The DUF3888 domain-containing protein from Bacillales offers an antibody a chemically mixed site. Hydrophobic side chains lie among acidic and basic ones, and a nearby loop presents a histidine and backbone groups that can form hydrogen bonds. The problem is to cover the nonpolar surface while giving the charged and polar groups suitable partners. No experiments were involved, so all structures and binding effects described here are computational predictions.

Target sequence: MNKTMLPAIILTFLLLSFGGTPKATADTEIIPQDQFPSLLEGAFLRSLGWTILDIMEAHGDTQLFENERIEKISQNNGQYDVTLRVIGFEGAHSPPYKLIRMTIRFPGNGGNANYSVISYSHRIISDKEFEELTKNAMK

Starting antibody Fv: VH: QVQLQQSGAELMKPGASVKISCKATGYTFEDSYMEWVKQRPGHGLEWIGEIIPFFDFKNYNEKFKGKATFTADTSSNTAYMQLSSLTSEDSAVYYCARRIFRVHEGFDYWGQGTSVTVSS VL: DIKMTQSPSSMYASLGERVTITCKASQDISNQLSWFQQKPGKSPKTLIYRANRLKDGVPSRFSGSGSGQDYSLTISSLEYEDMGIYYCLQNSKYPLTFGSGTKLEIK

Residues are numbered sequentially along each chain. At the start, heavy-chain Phe54, Phe55 and Phe57 covered the patch formed by target Trp50, Leu53 and Leu64. CDR-H3 lay near target Glu68 and Lys139, while CDR-L3 followed the target loop from Gly91 to Ser94.

## Trial 1

Heavy-chain Thr28Ala + light-chain Tyr49Val + light-chain Tyr94Arg was disfavored by the calculation, and the starting design stayed. Of the replaced residues, only Tyr94 had made substantial contact, resting against target Gly91 and Ala92. Arginine may suit that small, uncharged surface poorly, but the variant could not be placed reliably and the cause remained open.

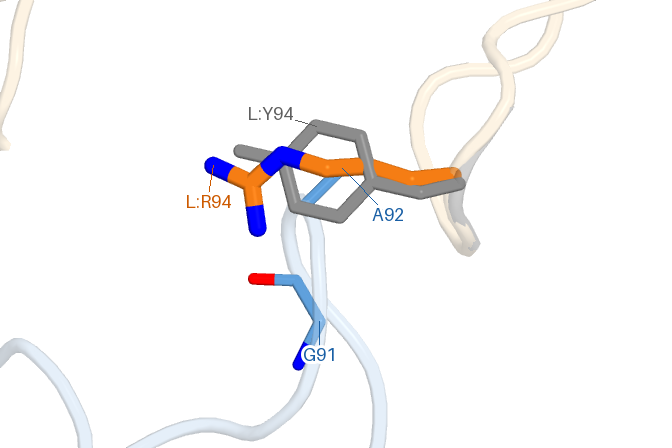
Light-chain Tyr94Arg is overlaid on the earlier pose near target Gly91 and Ala92, with the old side chain gray, the new one orange and target residues blue. Dashes in these pictures mark polar contacts in a single prediction; the discussion ignores those that don't recur across predictions.

## Trial 2

Heavy-chain Ile52Ser + Phe101Ser + Arg102Ile was expected to enhance affinity and became the best design so far. Arg102 had paired with target Glu68 but sat close to the like charge of target Arg46. In a shifted pose, Ile102 nestled against target Glu66, Phe89, His93, Tyr97 and Phe130. Position 101 traded contact with target Leu64 for a hydrogen bond to Glu66, while Ser52 made no lasting contact. Less repulsion and new packing may both have helped.

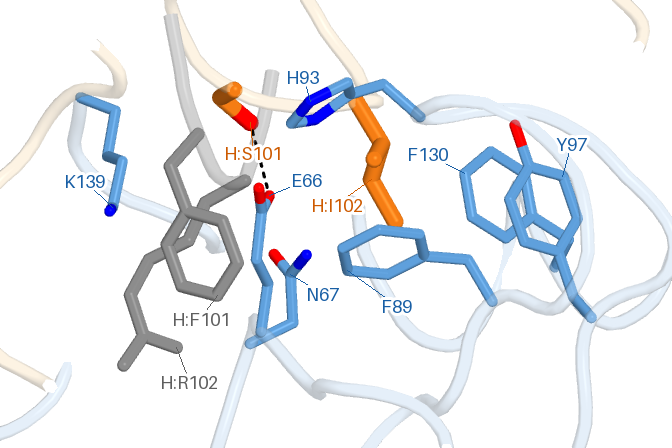
Heavy-chain Arg102Ile and Phe101Ser are shown near target Glu66, Phe89, His93, Tyr97 and Phe130, with the old binder overlaid on the new pose.

## Trial 3

Heavy-chain Ser101Arg + light-chain Asn91Tyr was less likely to bind, by the model, and was dropped. Arg101 gained a salt bridge to target Glu68, but gave up serine's hydrogen bond to Glu66 and approached target Arg46. Tyr91 lost asparagine's hydrogen bond to the target Ala92 backbone. The repulsion and lost bonds may have outweighed the new ion pair.

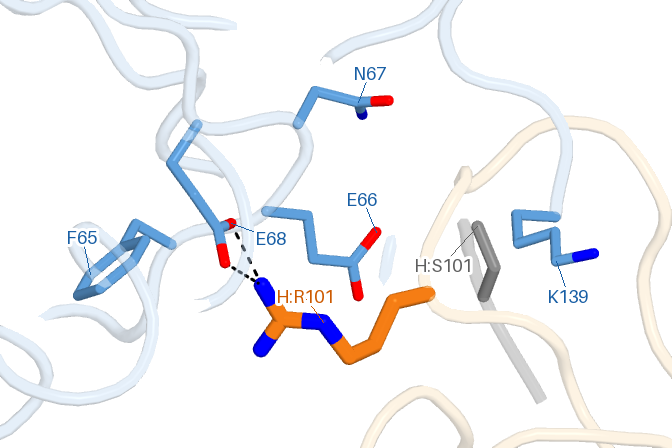
Heavy-chain Ser101Arg is shown near target Glu66 and Glu68.

## Trial 4

Light-chain Ser92Pro was strongly disfavored by the calculation and discarded. The backbone of Ser92 had hydrogen-bonded to target Ala92 and Ser94, whereas the variant had no dependable pose. Proline lacks an amide hydrogen and restricts backbone angles, so it probably disrupted this pairing of loops.

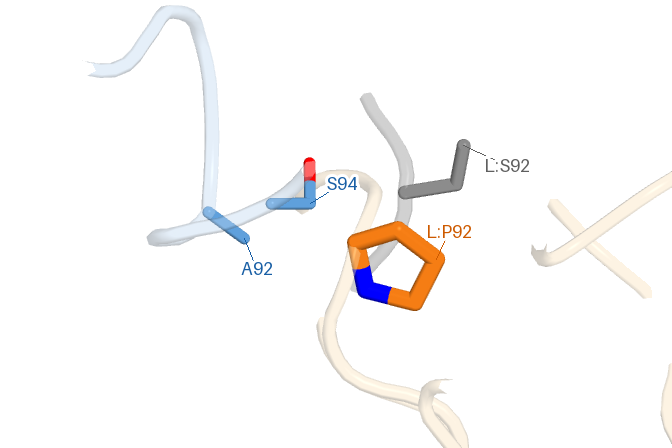
Light-chain Ser92Pro is shown with target Ala92 and Ser94.

## Trial 5

Heavy-chain Tyr33Met + heavy-chain Ser101Asp + light-chain Ser92Glu was expected to reduce affinity sharply and was not kept. Tyr33 had touched target Leu64 and His93, Ser101 had bonded to target Glu66, and Ser92 had held the target loop. Aspartate beside Glu66 could be repulsive, but with three changes and an uncertain pose, that was only one possibility.

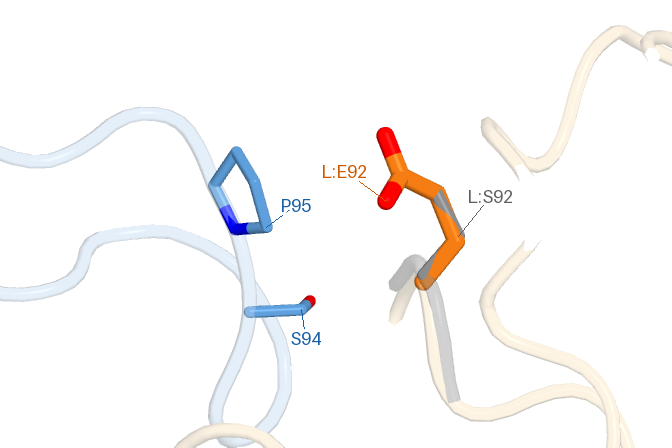
Light-chain Ser92Glu is overlaid on the earlier pose near target Ser94 and Pro95.

## Trial 6

Heavy-chain Ser101Val + heavy-chain Ile102Gln + light-chain Leu96Met left predicted affinity about the same, so the trial 2 design stayed. The pose moved, and Gln102 only grazed the target where isoleucine had been well packed. Val101 leaned on target Glu66 without serine's hydrogen bond, and Met96 made fuller contact with target Ala92. Gains and losses may have canceled.

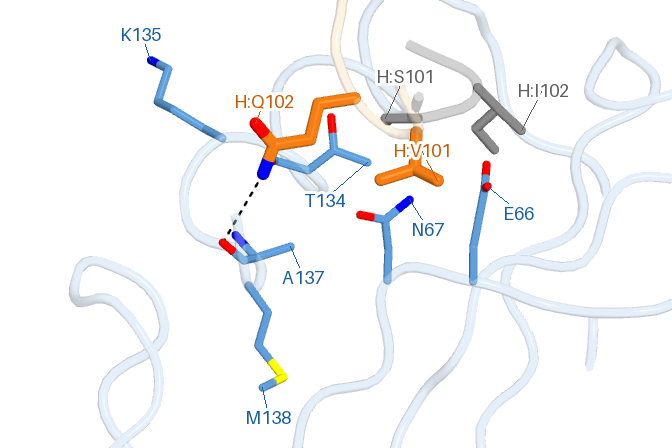
Heavy-chain Ile102Gln and Ser101Val are shown near target Glu66, Asn67, Thr134 and Met138, with the old binder overlaid on the new pose.

## Trial 7

The calculation favored heavy-chain Arg99Phe + light-chain Arg53Lys, and both were carried forward. Phe99 lay against target His93, as arginine had, while neither residue at light-chain 53 made persistent contact. Elsewhere, heavy-chain Ile100 reached target Lys139, and heavy-chain Ser101 lost its hydrogen bond. A neutral ring may be a better neighbor for histidine, though the contacts did not clearly explain the gain.

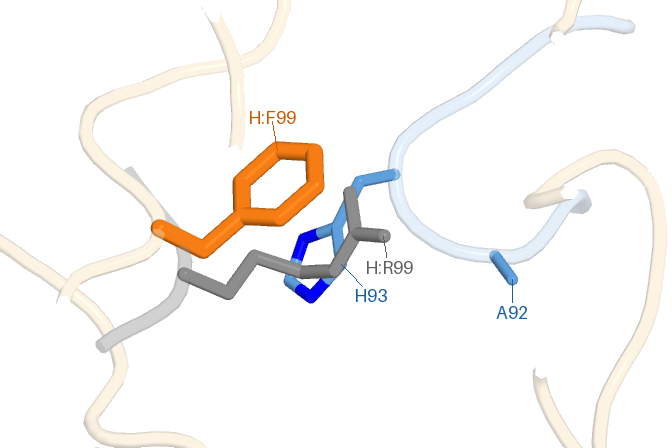
Heavy-chain Arg99Phe is shown beside target Ala92 and His93.

## Trial 8

Heavy-chain Ile102Lys + light-chain Asn91His + light-chain Tyr94Phe was expected to reduce affinity and was set aside. His91 still bonded to the target loop, and Phe94 touched target His93 as well as Ala92. However, the pose shifted, leaving Lys102 merely brushing the region around target Thr134. Isoleucine's packing was thus lost without an ion pair in return, and heavy-chain Asp31 lost its salt bridge to target Arg46.

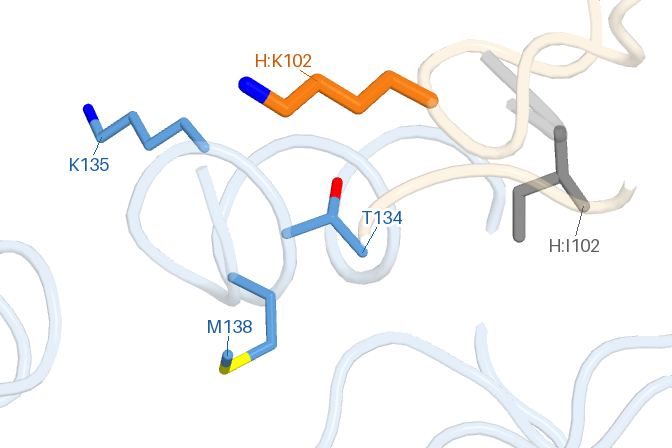
Heavy-chain Ile102Lys is shown near target Thr134, Lys135 and Met138, with the old binder overlaid on the new pose.

## Trial 9

Heavy-chain Ile102Lys alone was more likely to bind, by the model, and became the best design so far. This time the lysine formed salt bridges with target Glu66 and Glu68, and its backbone bonded to target Asn67. Heavy-chain His104 met target Phe89, a former partner of isoleucine. Charge pairing probably repaid the lost packing, and the comparison implicated one or both light-chain mutations in the result of trial 8.

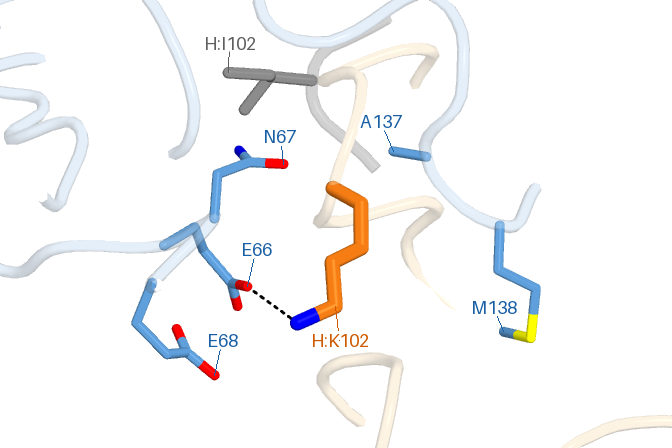
Heavy-chain Ile102Lys is shown near target Glu66, Asn67 and Glu68, with the old binder overlaid on the new pose.

## Trial 10

Heavy-chain Phe55Leu + Phe57Ile + Phe99Tyr was favored by the calculation, and all three were retained. The rings at 55 and 57 had spread over overlapping target surface, both touching Gly49 and Phe65. Leu55 now covered target Gly49, Trp50 and Leu53, leaving Leu64 to Ile57, while Tyr99 stayed against target His93. Smaller aliphatic side chains may have shared the patch more comfortably.

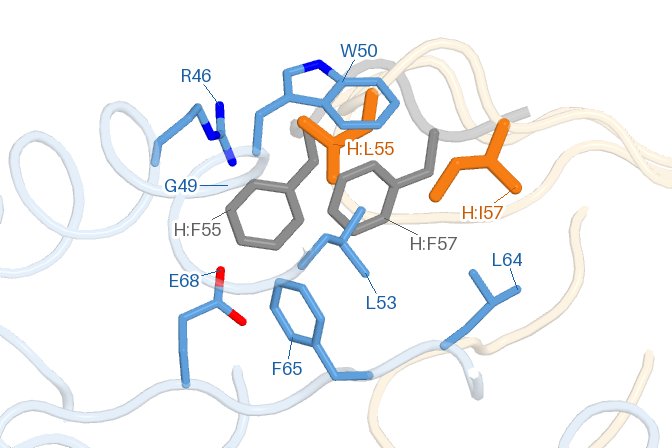
Heavy-chain Phe55Leu and Phe57Ile are shown near target Gly49, Trp50, Leu53, Leu64 and Phe65.

## Trial 11

Heavy-chain Lys102Ile + light-chain Tyr94Phe was far less likely to bind, by the model, so the trial 10 design stayed. Ile102 touched target Glu66 but lost the salt bridge and the bond to Asn67, without recovering its earlier aromatic neighbors. Heavy-chain His104 also let go of target Phe89 and His93. Phe94 kept its contact with target Ala92, making the CDR-H3 losses the likelier explanation.

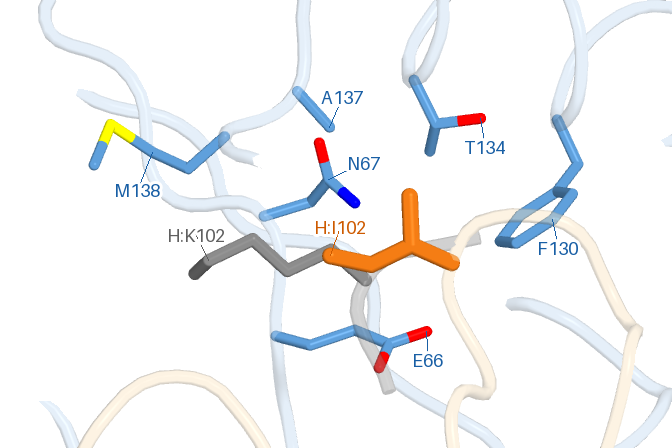
Heavy-chain Lys102Ile is shown near target Glu66, Asn67 and Phe130.

## Trial 12

The calculation disfavored heavy-chain Leu55Phe + Tyr99Phe + Lys102Ile, and none was kept. Phe55 added contact with target Phe65, and Phe99 remained against target His93. Ile102 regained the cluster around target Phe89, but the salt bridge to Glu66 vanished, as did contacts of heavy-chain His104. Hydrophobic packing apparently did not make up for these losses.

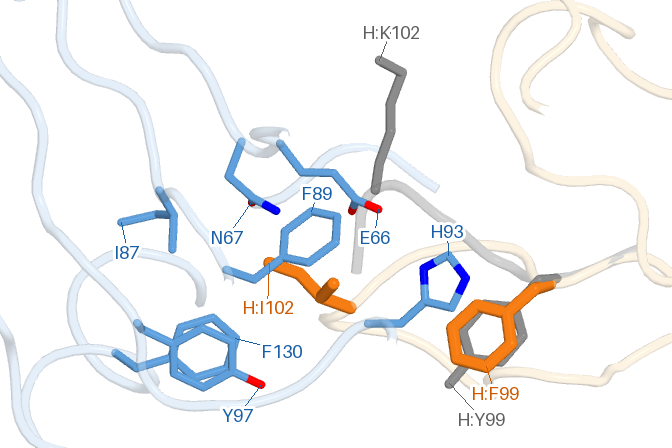
Heavy-chain Lys102Ile and Tyr99Phe are shown near target Glu66, Phe89, His93, Tyr97 and Phe130, with the old binder overlaid on the new pose.

## Trial 13

On its own, heavy-chain Leu55Phe was expected to reduce affinity, and leucine stayed. The ring kept target Gly49 and reached Phe65 but left Trp50 and Leu53. Heavy-chain Asp31 also lost its salt bridge to target Arg46. This single change suggested that leucine's size and shape fit the site better.

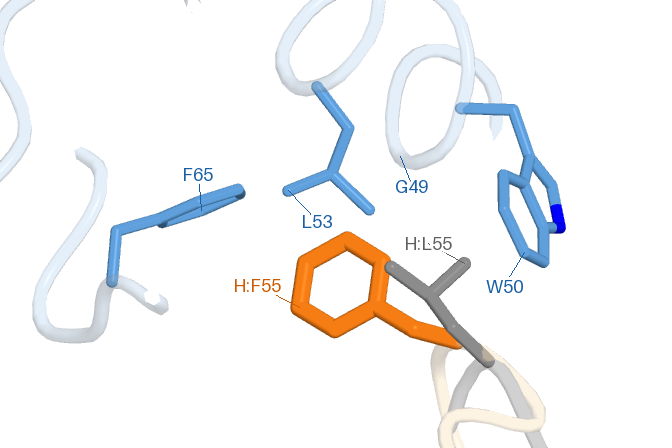
Heavy-chain Leu55Phe is shown with target Gly49, Trp50, Leu53 and Phe65.

## Trial 14

Heavy-chain Leu55Phe + heavy-chain Tyr99Phe + light-chain Tyr94Phe was less likely to bind, by the model, and was not adopted. Here Phe55 kept all of leucine's partners and added target Phe65, while Phe99 and Phe94 still touched target His93 and Ala92, respectively. These contacts did not explain the decline, and they showed that Phe55 need not lose Trp50 and Leu53.

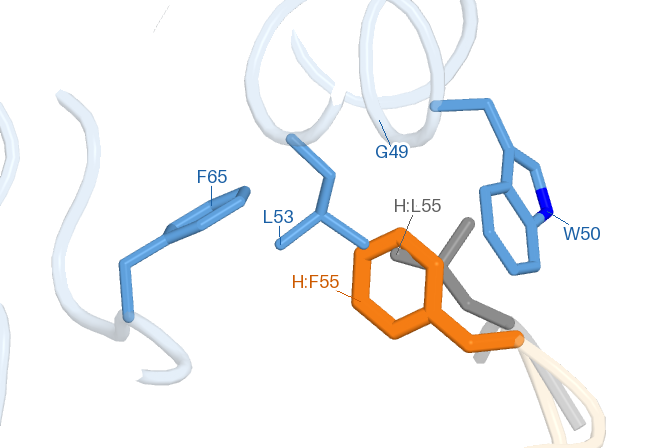
Heavy-chain Leu55Phe is shown beside target Gly49, Trp50, Leu53 and Phe65.

## Trial 15

A large reduction in affinity was expected for heavy-chain Leu55Phe + light-chain Gln32Ser + light-chain Tyr94Phe, which was dropped. Phe55 and Phe94 each gained a neighbor, but the short Ser32 scarcely reached target Ser94 and Pro95, where glutamine had rested. Heavy-chain Lys102 lost its salt bridge, and heavy-chain His104 lost packing. Both ends of the target's His93 loop contact may have loosened.

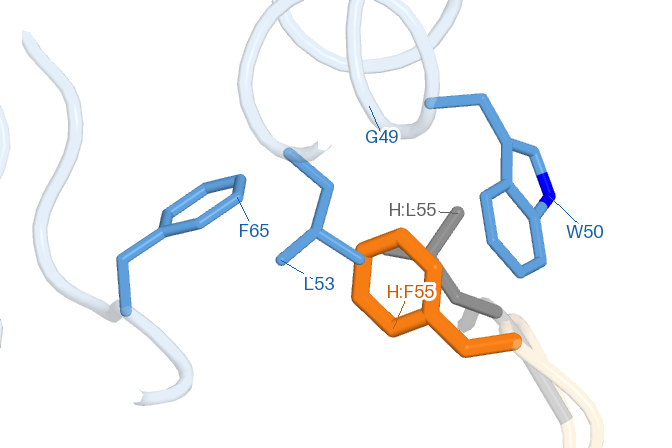
Heavy-chain Leu55Phe is shown near target Gly49, Trp50, Leu53 and Phe65.

## Trial 16

Heavy-chain Ser101Thr + heavy-chain Val103Phe + light-chain Tyr94Pro was heavily disfavored by the calculation and discarded. Ser101 and Val103 had only skimmed the target, whereas Tyr94 had covered target Ala92. Added bulk in CDR-H3 or proline in CDR-L3 could have disturbed the fit, but no trustworthy pose emerged to tell them apart.

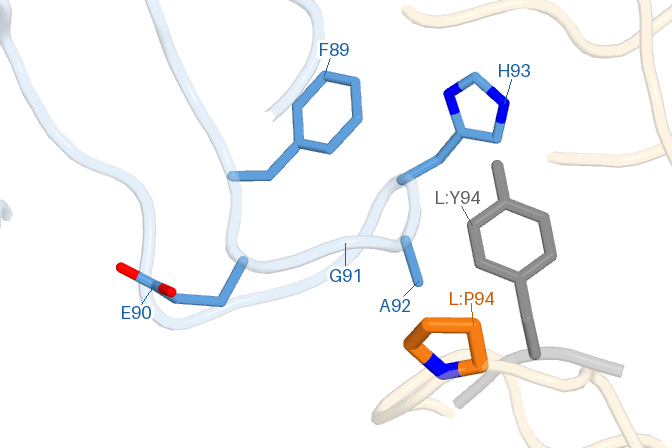
Light-chain Tyr94Pro is shown near target Gly91, Ala92 and His93.

## The final design

The best design overall came from trial 10. It carried heavy-chain Ile52Ser + Phe55Leu + Phe57Ile + Arg99Tyr + Phe101Ser + Arg102Lys and light-chain Arg53Lys. The calculation favored it strongly over the start and modeled its interface with confidence.

Final sequence: VH: QVQLQQSGAELMKPGASVKISCKATGYTFEDSYMEWVKQRPGHGLEWIGEISPFLDIKNYNEKFKGKATFTADTSSNTAYMQLSSLTSEDSAVYYCARYISKVHEGFDYWGQGTSVTVSS VL: DIKMTQSPSSMYASLGERVTITCKASQDISNQLSWFQQKPGKSPKTLIYRANKLKDGVPSRFSGSGSGQDYSLTISSLEYEDMGIYYCLQNSKYPLTFGSGTKLEIK

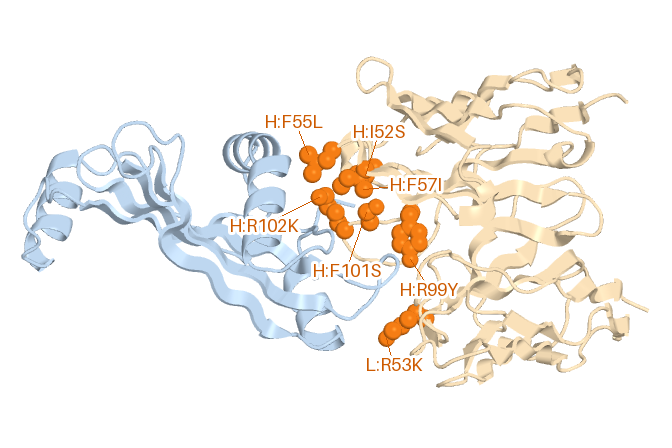
The final complex is shown with the target pale blue, the binder pale orange and side chains that differ from the start as orange spheres.

## What the target wants

The predictions favor leucine at heavy-chain 55 for target Gly49, Trp50 and Leu53, with Ile57 alongside covering target Leu64. They favor lysine at heavy-chain 102, provided it reaches target Glu66. Heavy-chain Asp31 and light-chain Arg50 supplied further ion pairs with target Arg46 and Glu131, though neither was varied.

Around target His93, the favored design placed aromatic residues at heavy-chain 33, 99 and 104, with heavy-chain Glu50 as a hydrogen-bond partner. Light-chain Gln32, Asn91 and Tyr94 held the same loop through packing and bonds to its backbone.

The clearest things to avoid, by the model, are proline at light-chain 92 and phenylalanine at heavy-chain 55. Combined mutations also argue, less firmly, against positive charge near target Arg46, an acid beside target Glu66 and a shorter side chain at light-chain 32.